The surface this nanobody covers is a largely helical face of the origin binding domain-containing plasmid replication protein from Adlercreutzia. It is rich in acidic residues, including Asp132, Asp135, Glu138, Glu142, Glu157 and Glu161, with Leu139, Met143, Phe154, Phe158 and Tyr162 providing nonpolar surface among them.

The target sequence, which may be one domain of the protein, is: MAASKKSRCWWFVQLVENLPEDWRDQLHELMLPGCFIVHDRDTRVDDDGNEVPKKPHIHCMVEFGSPIVAESALNAIPSSFGVAFVKPVPNKVGAYRYLLHYDQPDKAQYEQDSITHMAGFKVNISDVYNIDFADVYELINEMKISNFAMLMSFLVEFRPEYVNYVSSHVNLVKTYITELNRYCF

The starting nanobody is: EVQLLESGGGEVQPGGSLRLSCAASGFRLHLYDMSWYRQAPGKQREWVSTIVYTGSTYYAESVKGRFTISRDNAKNTLYLQMSSLRAEDTAVYYCARGTLRSPSVDDEGDVSVWGQGTLVTVKP

Computed backbone of the complex, before any changes:
């Protein structure tokens, strides 16, 4: 039995050709946090096994101030978009990764710069890229980083998406660098 | 031990397709810019394509629209899908790992690790 689900975040898809000319402006005018991307490089396999292009389409997710049902979320989307249904988003990080096809290597790959954020939408970018200590460990050792200030300078310049992770794990990272210096230097 | 191992090369007719793979070991592929280069007999090695560590892709003009670079970070593997192949695409194709510093996407000088290469031959 399917139950009526509430979610704070809802997802829809629509062909670009079905959208009004000012669709980007209309999304920003919702004044709701969210993000969207145009997928214009996707393909599918036809009945003959040939790889053929899909029509350009948008993926959009929109956040609401409280959990709402699908009907309420659908009513909030501009009626001019012709969107017939929405899907709940239980995991914003997973949904954001899907916008990039980050976990689907057989699909066309999209860049983070292609995602447009609306009304202050926030996502932890370190979580989007699944950054963990093993990544930081490799950076420290490959670049021969010998202190925390050097690490932060490197991250700010070359790997800004790592800053959130390291900022949340300062004691672990500083301790590692300190102990590495005692054993290796 | 850091290694790159290419596979998938072979002979193909003009207009055909091939998919090259590059299995990476000893490092986490998603941390680095990853590239394909190629070298035809008697010519200098030339840049083909790069996927930047964040996922952005870039292509040499000679292959744009015909080749697609991709990666599977869970399998630590880089790919090059080649279609509409031409005689001038005949070369040894090399997988390459960039540095972690401000690398150019098309500068061979920024390559930190090379694979051994896989031969692609497009029959005349």
């Amino acid at each position: 039995m399917a139950a009526s689900k509430k979610s704070r975040c809802w997802w829809f898809v629509q062909l670009v050709e079905n959208l009004p000319e000012d669709w980007r402006d209309q999304l920003h005018e919702l004044m709701l946090p969210g993000c969207f991307i145009v997928h214009d490089r996707d393909t599918r396999v036809d009945d003959d096994g040939n790889e053929v292009p899909k029509k350009p389409h948008i993926h959009c997710m929109v956040e609401f101030g409280s959990p709402i049902v699908a009907e309420s979320a659908l009513n909030a989307i501009p009626s001019s978009f012709g969107v017939a249904f929405v899907k709940p988003v239980p995991n914003k990080v997973g949904a954001y990764r899907y916008l990039l096809h980050y976990d689907q290597p057989d699909k066309a790959q999209y860049e983070q710069d292609s995602i447009t954020h609306m009304a202050g939408f926030k996502v932890n970018i370190s979580d989007v890229y699944n950054i963990d200590f093993a990544d930081v460990y490799e950076l420290i050792n490959e670049m021969k980083i010998s202190n925390f200030a050097m690490l932060m300078s490197f991250l700010v310049e070359f790997r800004p998406e790592y800053v959130n992770y390291v900022s949340s794990h300062v004691n672990l990272v500083k301790t590692y660098i300190t102990e590495l210096n005692r054993y290796c230097f | 031990e850091v290694q790159l191992l290419e596979s998938g090369g072979g002979e193909v007719q003009p207009g055909g397709s091939l998919r090259l793979s590059c299995a990476a070991s000893g490092f986490r592929l998603h941390l680095y810019d990853m590239s394909w280069y190629r070298q035809a007999p008697g010519k200098q090695r030339e840049w083909v394509s790069t996927i930047v560590y964040t996922g952005s892709t870039y292509y040499a003009e000679s292959v744009k629209g015909r080749f697609t670079i991709s990666r599977d970070n869970a399998k630590n593997t880089l790919y090059l899908q080649m279609s509409s192949l031409r005689a001038e695409d005949t070369a040894v194709y090399y997988c390459a790992r960039g540095t972690l510093r401000s690398p150019s996407v098309d500068d061979e000088g920024d390559v930190s690790v090379w694979g051994q290469g896989t031969l692609v031959t497009v029959k005349p």

Numbering runs sequentially along each chain and follows no antibody scheme. All structures and binding effects here are computed, not measured. Each step modifies the current lead, meaning the best design so far, and is compared with it.

Step 1 is Ser56Gln in CDR2, where the serine rests against target Glu111. Predicted affinity is about the same, so the starting design remains the lead. Glutamine meets the same glutamate, and its extra length appears to add nothing.

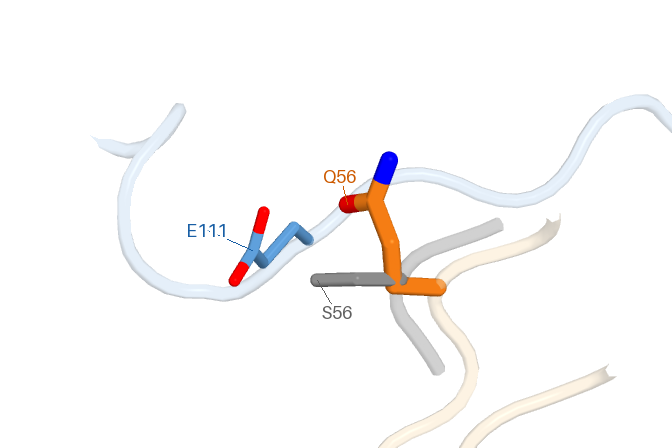
Ser56Gln beside target Glu111, with the old side chain in gray, the new one in orange and target residues in blue. Only one of the repeated predictions is pictured each time, with dashes for its possible hydrogen bonds; the text goes by what most predictions agree on, which may be fewer bonds.

Step 2 is Arg28His in CDR1. The arginine forms salt bridges with target Asp132 and Asp135, lies against Ala134, Asp135 and Glu138, and hydrogen bonds to Glu138 through its backbone. The variant scores far below the current lead and is dropped. It has no reliable pose, but histidine is shorter and mostly neutral, so it probably cannot engage both aspartates.

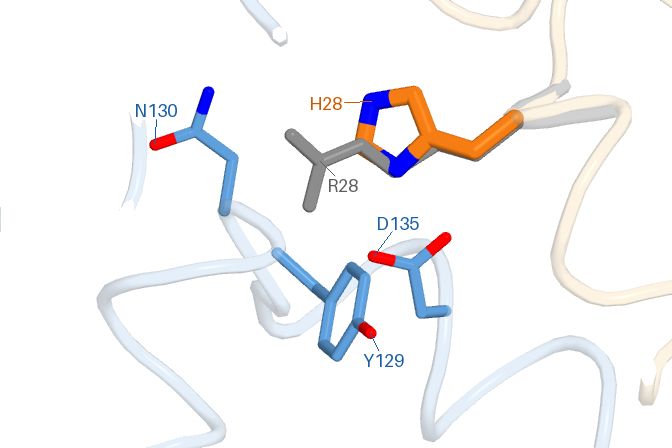
Arg28His with target Tyr129, Asn130 and Asp135, the old binder overlaid on the new pose.

Step 3 combines Leu31Val + Tyr32Glu in CDR1. The leucine touches target Asp135, Glu138 and Tyr162 while its backbone bonds to Arg159, and the tyrosine lies against Glu138 and hydrogen bonds to it. Predicted affinity falls sharply, and neither replacement is kept. The new contacts are uncertain. Valine may reach too little of the surface and glutamate may repel target Glu138, but this step cannot separate the two.

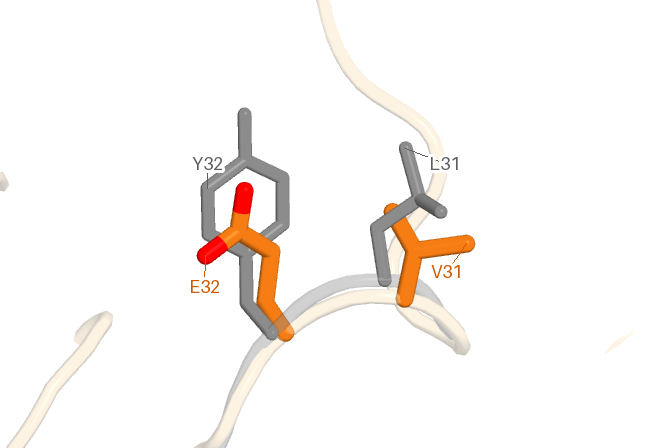
Leu31Val + Tyr32Glu, with the old binder overlaid on the new pose.

Step 4, Gly55Tyr, replaces a CDR2 glycine that only grazes target Gln109. It scores level with the current lead, which stays. The tyrosine makes fuller contact with Gln109, but covering a polar loop residue seems to be worth little.

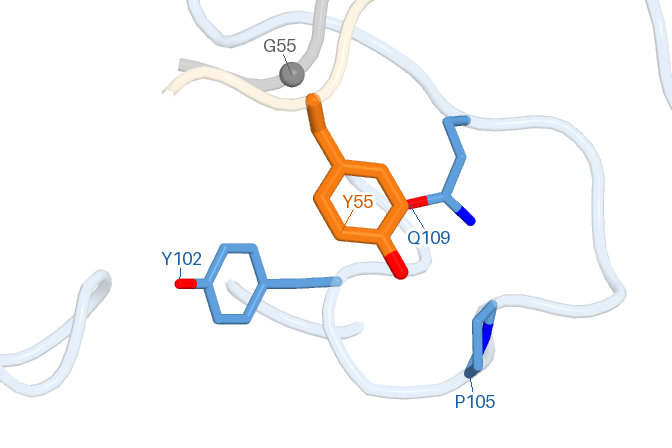
Gly55Tyr with target Tyr102, Pro105 and Gln109.

Step 5 returns to the serine beside target Glu111 with Ser56Phe. Predicted affinity hardly moves, and the serine stays. The ring also sits against Glu111. Elsewhere, binder Tyr32 gains contact with target Glu142 and binder Leu100 with target Phe154, while binder Leu31 loses target Tyr162. These small adjustments may cancel out.

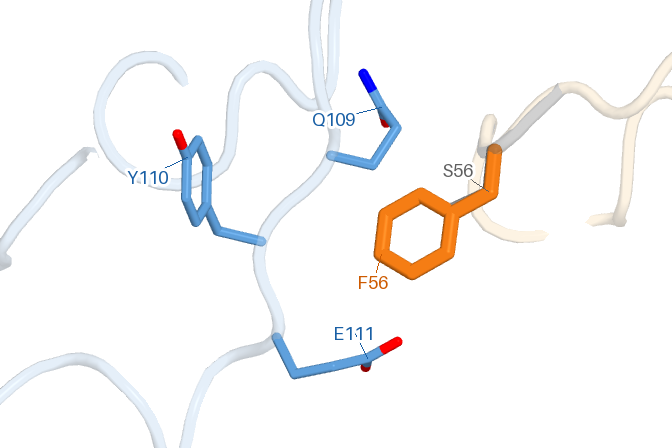
Ser56Phe with target Gln109, Tyr110 and Glu111, the old binder overlaid on the new pose.

Step 6 is Tyr53Phe in CDR2. The tyrosine lies against target Arg159 and Glu161 and hydrogen bonds to Glu161 and the backbone of Phe158. The variant is predicted to bind worse and is set aside. Its pose is uncertain, but since only the hydroxyl is removed, the loss of those hydrogen bonds is the likely cost.

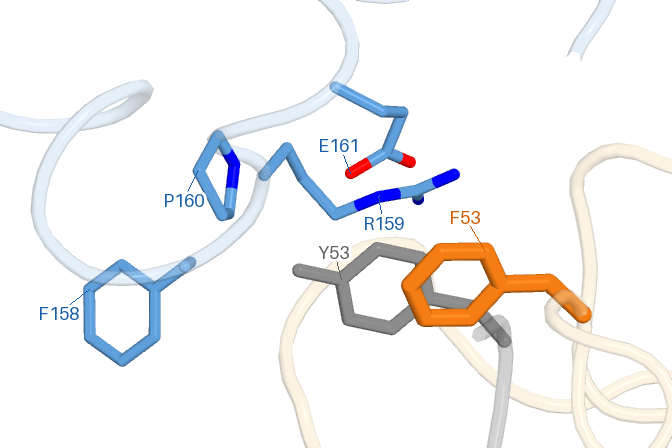
Tyr53Phe with target Phe158, Arg159, Pro160 and Glu161.

Step 7 pairs Phe27Tyr + Arg101Phe. The CDR1 phenylalanine just brushes target Glu138, and the CDR3 arginine lies across target Met143 and Phe158. Predicted affinity is essentially unchanged, so the lead holds. The pose is different, however: binder Tyr27 has no consistent partner, and binder Phe101 meets target Trp11, Pro90, Asn91 and Gly94. A tie in another pose says little about how either replacement suits the original site.

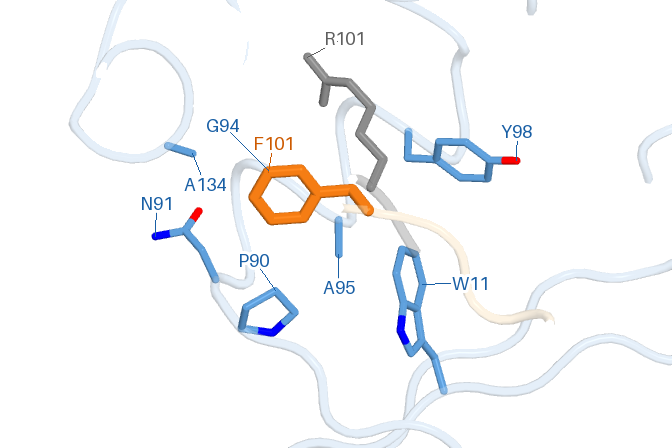
Arg101Phe with target residues including Trp11, Pro90, Asn91 and Gly94, the old binder overlaid on the new pose.

Step 8, Arg97Gln, changes a CDR3 arginine that forms a salt bridge with target Glu142. This is expected to hurt badly, and the arginine is retained. No dependable pose emerges. Glutamine can hydrogen bond but has no charge, which suggests that polarity alone is not enough here.

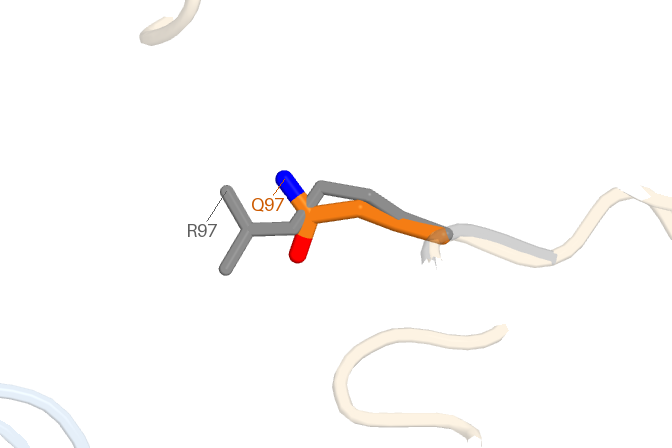
Arg97Gln, with the old binder overlaid on the new pose.

Step 9 is Tyr32Asn, at the tyrosine that both touches and hydrogen bonds to target Glu138. Predicted affinity is far lower, and the replacement is dropped. The complex cannot be placed with confidence. Asparagine, like the glutamate in step 3, probably lacks the reach and broad surface of the aromatic side chain.

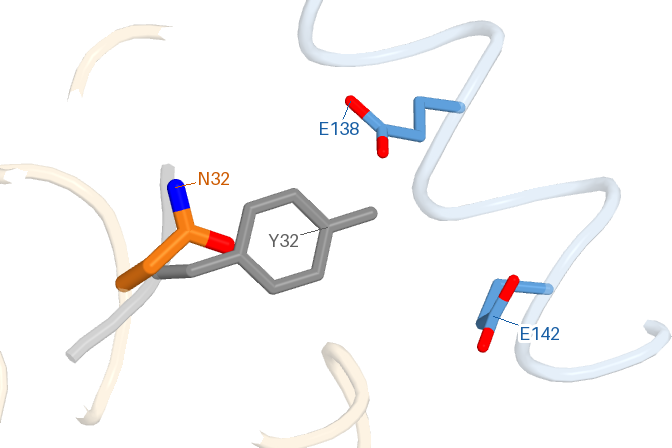
Tyr32Asn with target Glu138 and Glu142.

Step 10 makes Leu31Tyr, where the leucine sits among target Asp135, Glu138 and Tyr162. It scores far below the current lead and is discarded. With no trustworthy pose the reason is tentative, but the larger, rigid ring may not fit the space that leucine fills.

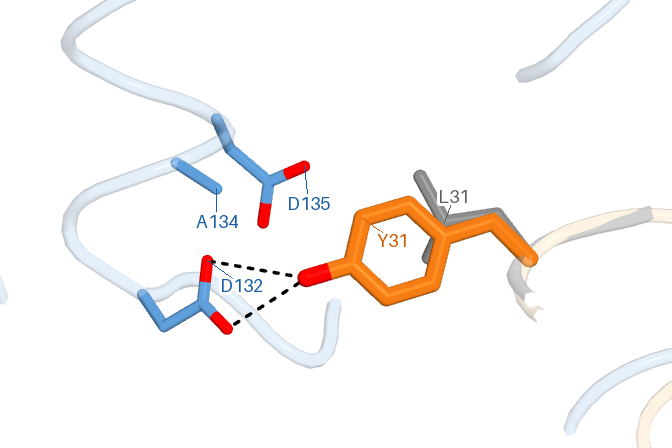
Leu31Tyr with target Asp132, Ala134 and Asp135, the old binder overlaid on the new pose.

Step 11 tries Leu31Glu, starting from those same leucine contacts. The variant is predicted to bind far worse, so leucine stays. The pose is again unresolved. A carboxylate next to target Asp135 and Glu138 would probably be repelled, besides giving up nonpolar contact.

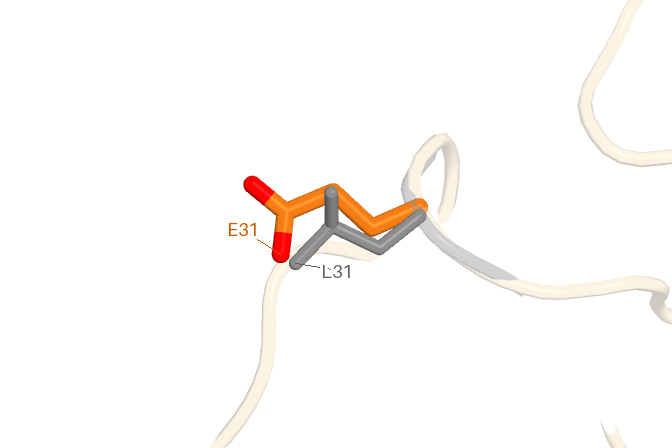
Leu31Glu, with the old binder overlaid on the new pose.

Step 12 is Arg97Trp, at the binder's salt bridge to target Glu142. Predicted affinity falls steeply and the lead is unchanged. There are no reliable new contacts to inspect. Since neither glutamine nor tryptophan substitutes for this arginine, its positive charge is the likely requirement.

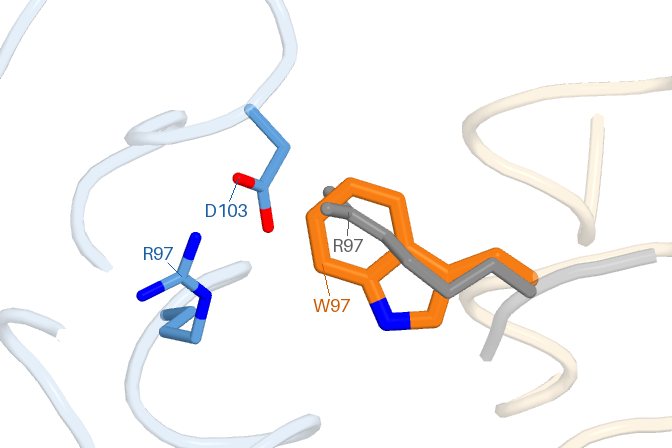
Binder Arg97Trp with the target's own Arg97 and Asp103, the old binder overlaid on the new pose.

Step 13 combines Phe27Met + Ser112Asn. The phenylalanine makes marginal contact with target Glu138, and the CDR3 serine has no regular target partner. Predicted affinity rises, and this double variant becomes the current lead. Binder Met27 still only skims Glu138, while binder Asn112 just reaches target Glu142. Such faint contacts do not explain the gain, and neither replacement can be credited alone.

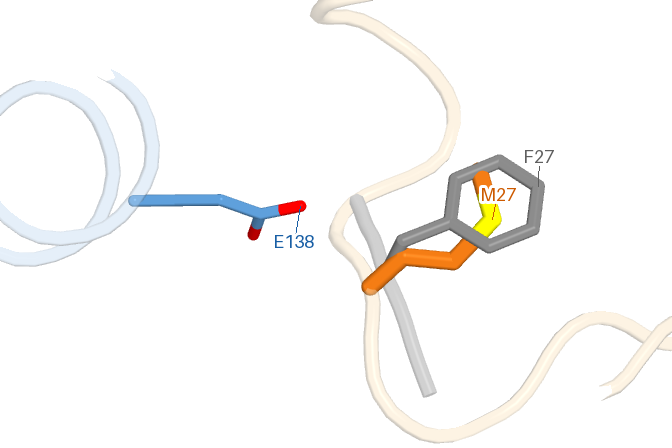
Phe27Met with target Glu138.

Step 14 applies Tyr53Gln to that lead, replacing the tyrosine that bonds to target Glu161 and the Phe158 backbone. The variant scores far below the lead and is not kept. Its placement is uncertain. Read alongside step 6, this suggests that the position needs both parts of tyrosine: the ring for contact and reach, and the hydroxyl for hydrogen bonding.

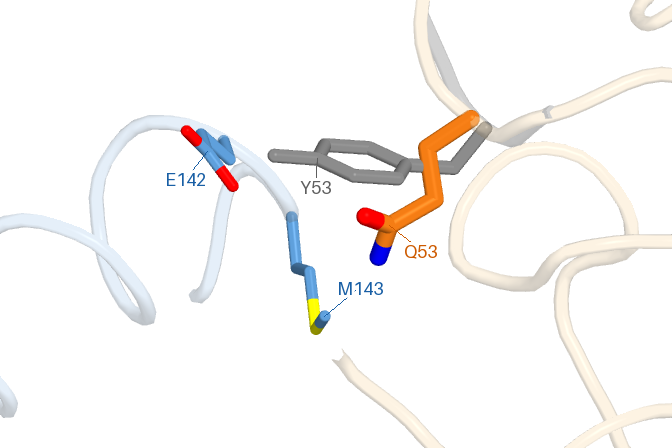
Tyr53Gln with target Glu142 and Met143, the old binder overlaid on the new pose.

Step 15 is Ser56Gly, at a serine that in the current lead only grazes target Glu111. The variant is predicted to bind better, and the glycine is carried forward. Its own contact with Glu111 remains faint, but nearby binder Thr54 now rests against target Glu161. As glutamine and phenylalanine make no difference here in earlier steps, the benefit may come from backbone freedom that lets CDR2 settle.

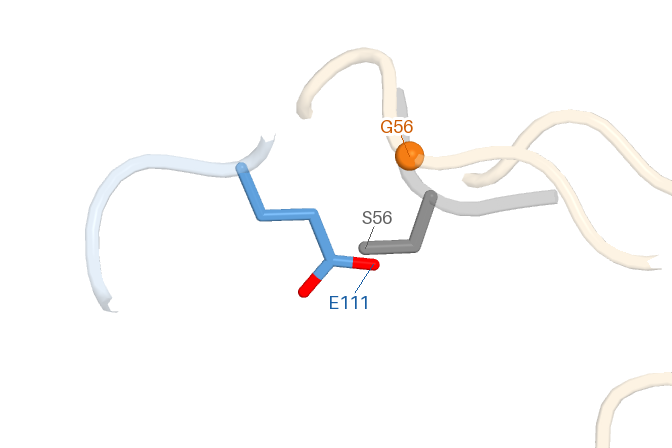
Ser56Gly with target Glu111.

Step 16 makes Thr54Phe in CDR2, where the threonine contacts target Tyr129 and Glu161. Predicted affinity is lower, so threonine stays. The phenylalanine keeps Tyr129 but trades Glu161 for Glu111. It thus gives up the contact that appears in step 15, which hints that a compact side chain fits this spot better.

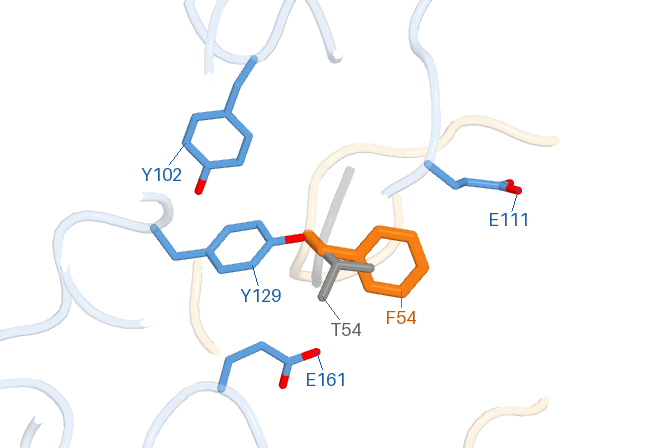
Thr54Phe with target Tyr102, Glu111, Tyr129 and Glu161.

Step 17 pairs Leu31Asn + Gly56Phe. In the current lead, the leucine touches target Asp135, Glu138, Leu139 and Tyr162 and bonds to Arg159 through its backbone, while the glycine brushes Glu111. The pair is expected to hurt and is left out. Binder Asn31 hydrogen bonds to Asp135, Glu138 and Tyr162, still touches Asp135 and Leu139, and keeps the backbone bond. However, the pose shifts, binder Phe56 meets target Ile125, and binder Tyr53 loses its bond to the target Phe158 backbone. The new hydrogen bonds may not repay that disturbance and the cost of shedding water, though either replacement could be responsible.

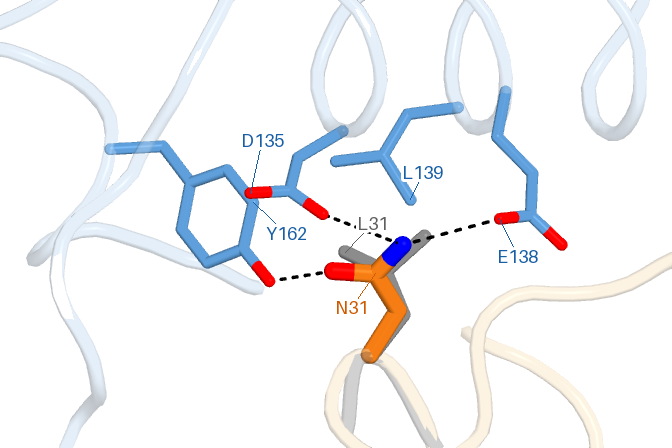
Leu31Asn with target Asp135, Glu138, Leu139 and Tyr162, the old binder overlaid on the new pose.

Step 18 is Pro103Arg, at a CDR3 proline with no consistent target contact. It scores above the current lead and takes its place. The arginine forms a salt bridge with target Glu157 and lies against Phe158, while binder Leu31 loses contact with target Asp135. Arginine probably suits this spot because its charged tip can pair with the acid while its long stem covers the neighbouring ring.

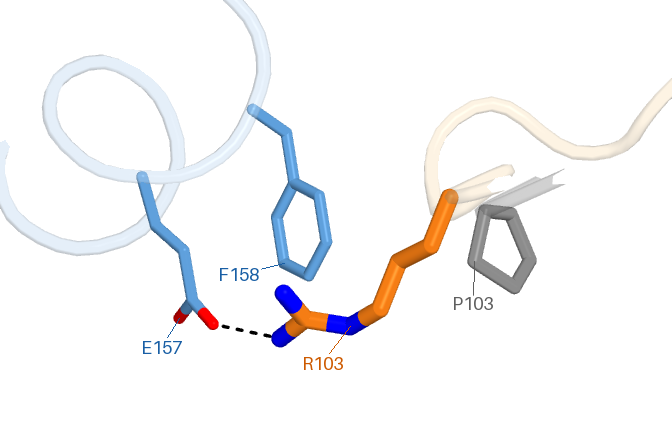
Pro103Arg with target Glu157 and Phe158.

The best design overall carries Phe27Met + Ser56Gly + Pro103Arg + Ser112Asn. It is predicted to bind far better than the start, with moderate confidence in the modelled interface.

Its sequence is: EVQLLESGGGEVQPGGSLRLSCAASGMRLHLYDMSWYRQAPGKQREWVSTIVYTGGTYYAESVKGRFTISRDNAKNTLYLQMSSLRAEDTAVYYCARGTLRSRSVDDEGDVNVWGQGTLVTVKP

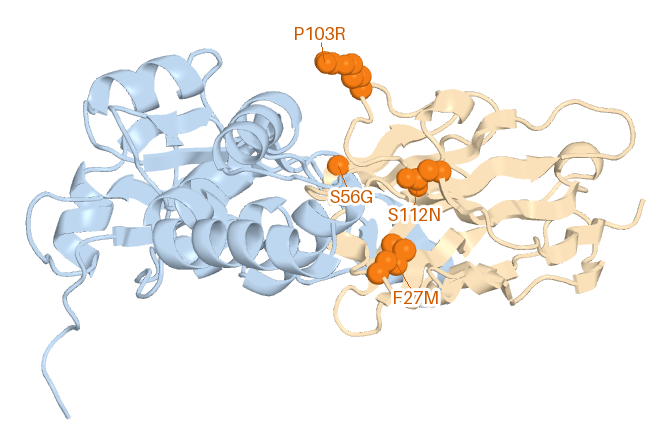
The whole final complex, with the target in pale blue, the binder in pale orange and side chains that differ from the start as orange spheres.

Against this target, the predictions favor arginines placed opposite the acidic residues: binder Arg28 at target Asp132 and Asp135, binder Arg97 at Glu142, and binder Arg103 at Glu157. They also favor tyrosines at binder positions 32 and 53, which combine ring contact with hydrogen bonds, and a medium-sized aliphatic leucine at 31. Binder Leu100 and Arg101 cover the nonpolar patch around target Met143 and Phe154, although neither is tested alone. In CDR2, threonine at 54 and glycine at 56 are preferred, and binder Met27 and Asn112 are supported only as a pair.

The changes to avoid, by the same predictions, are removing the charge at binder positions 28 or 97, replacing Tyr32 or Tyr53, putting an acid at 31, and adding a bulky ring at 31 or 54. Larger side chains at 55 or 56, facing the target loop around Gln109 and Glu111, bring no predicted benefit.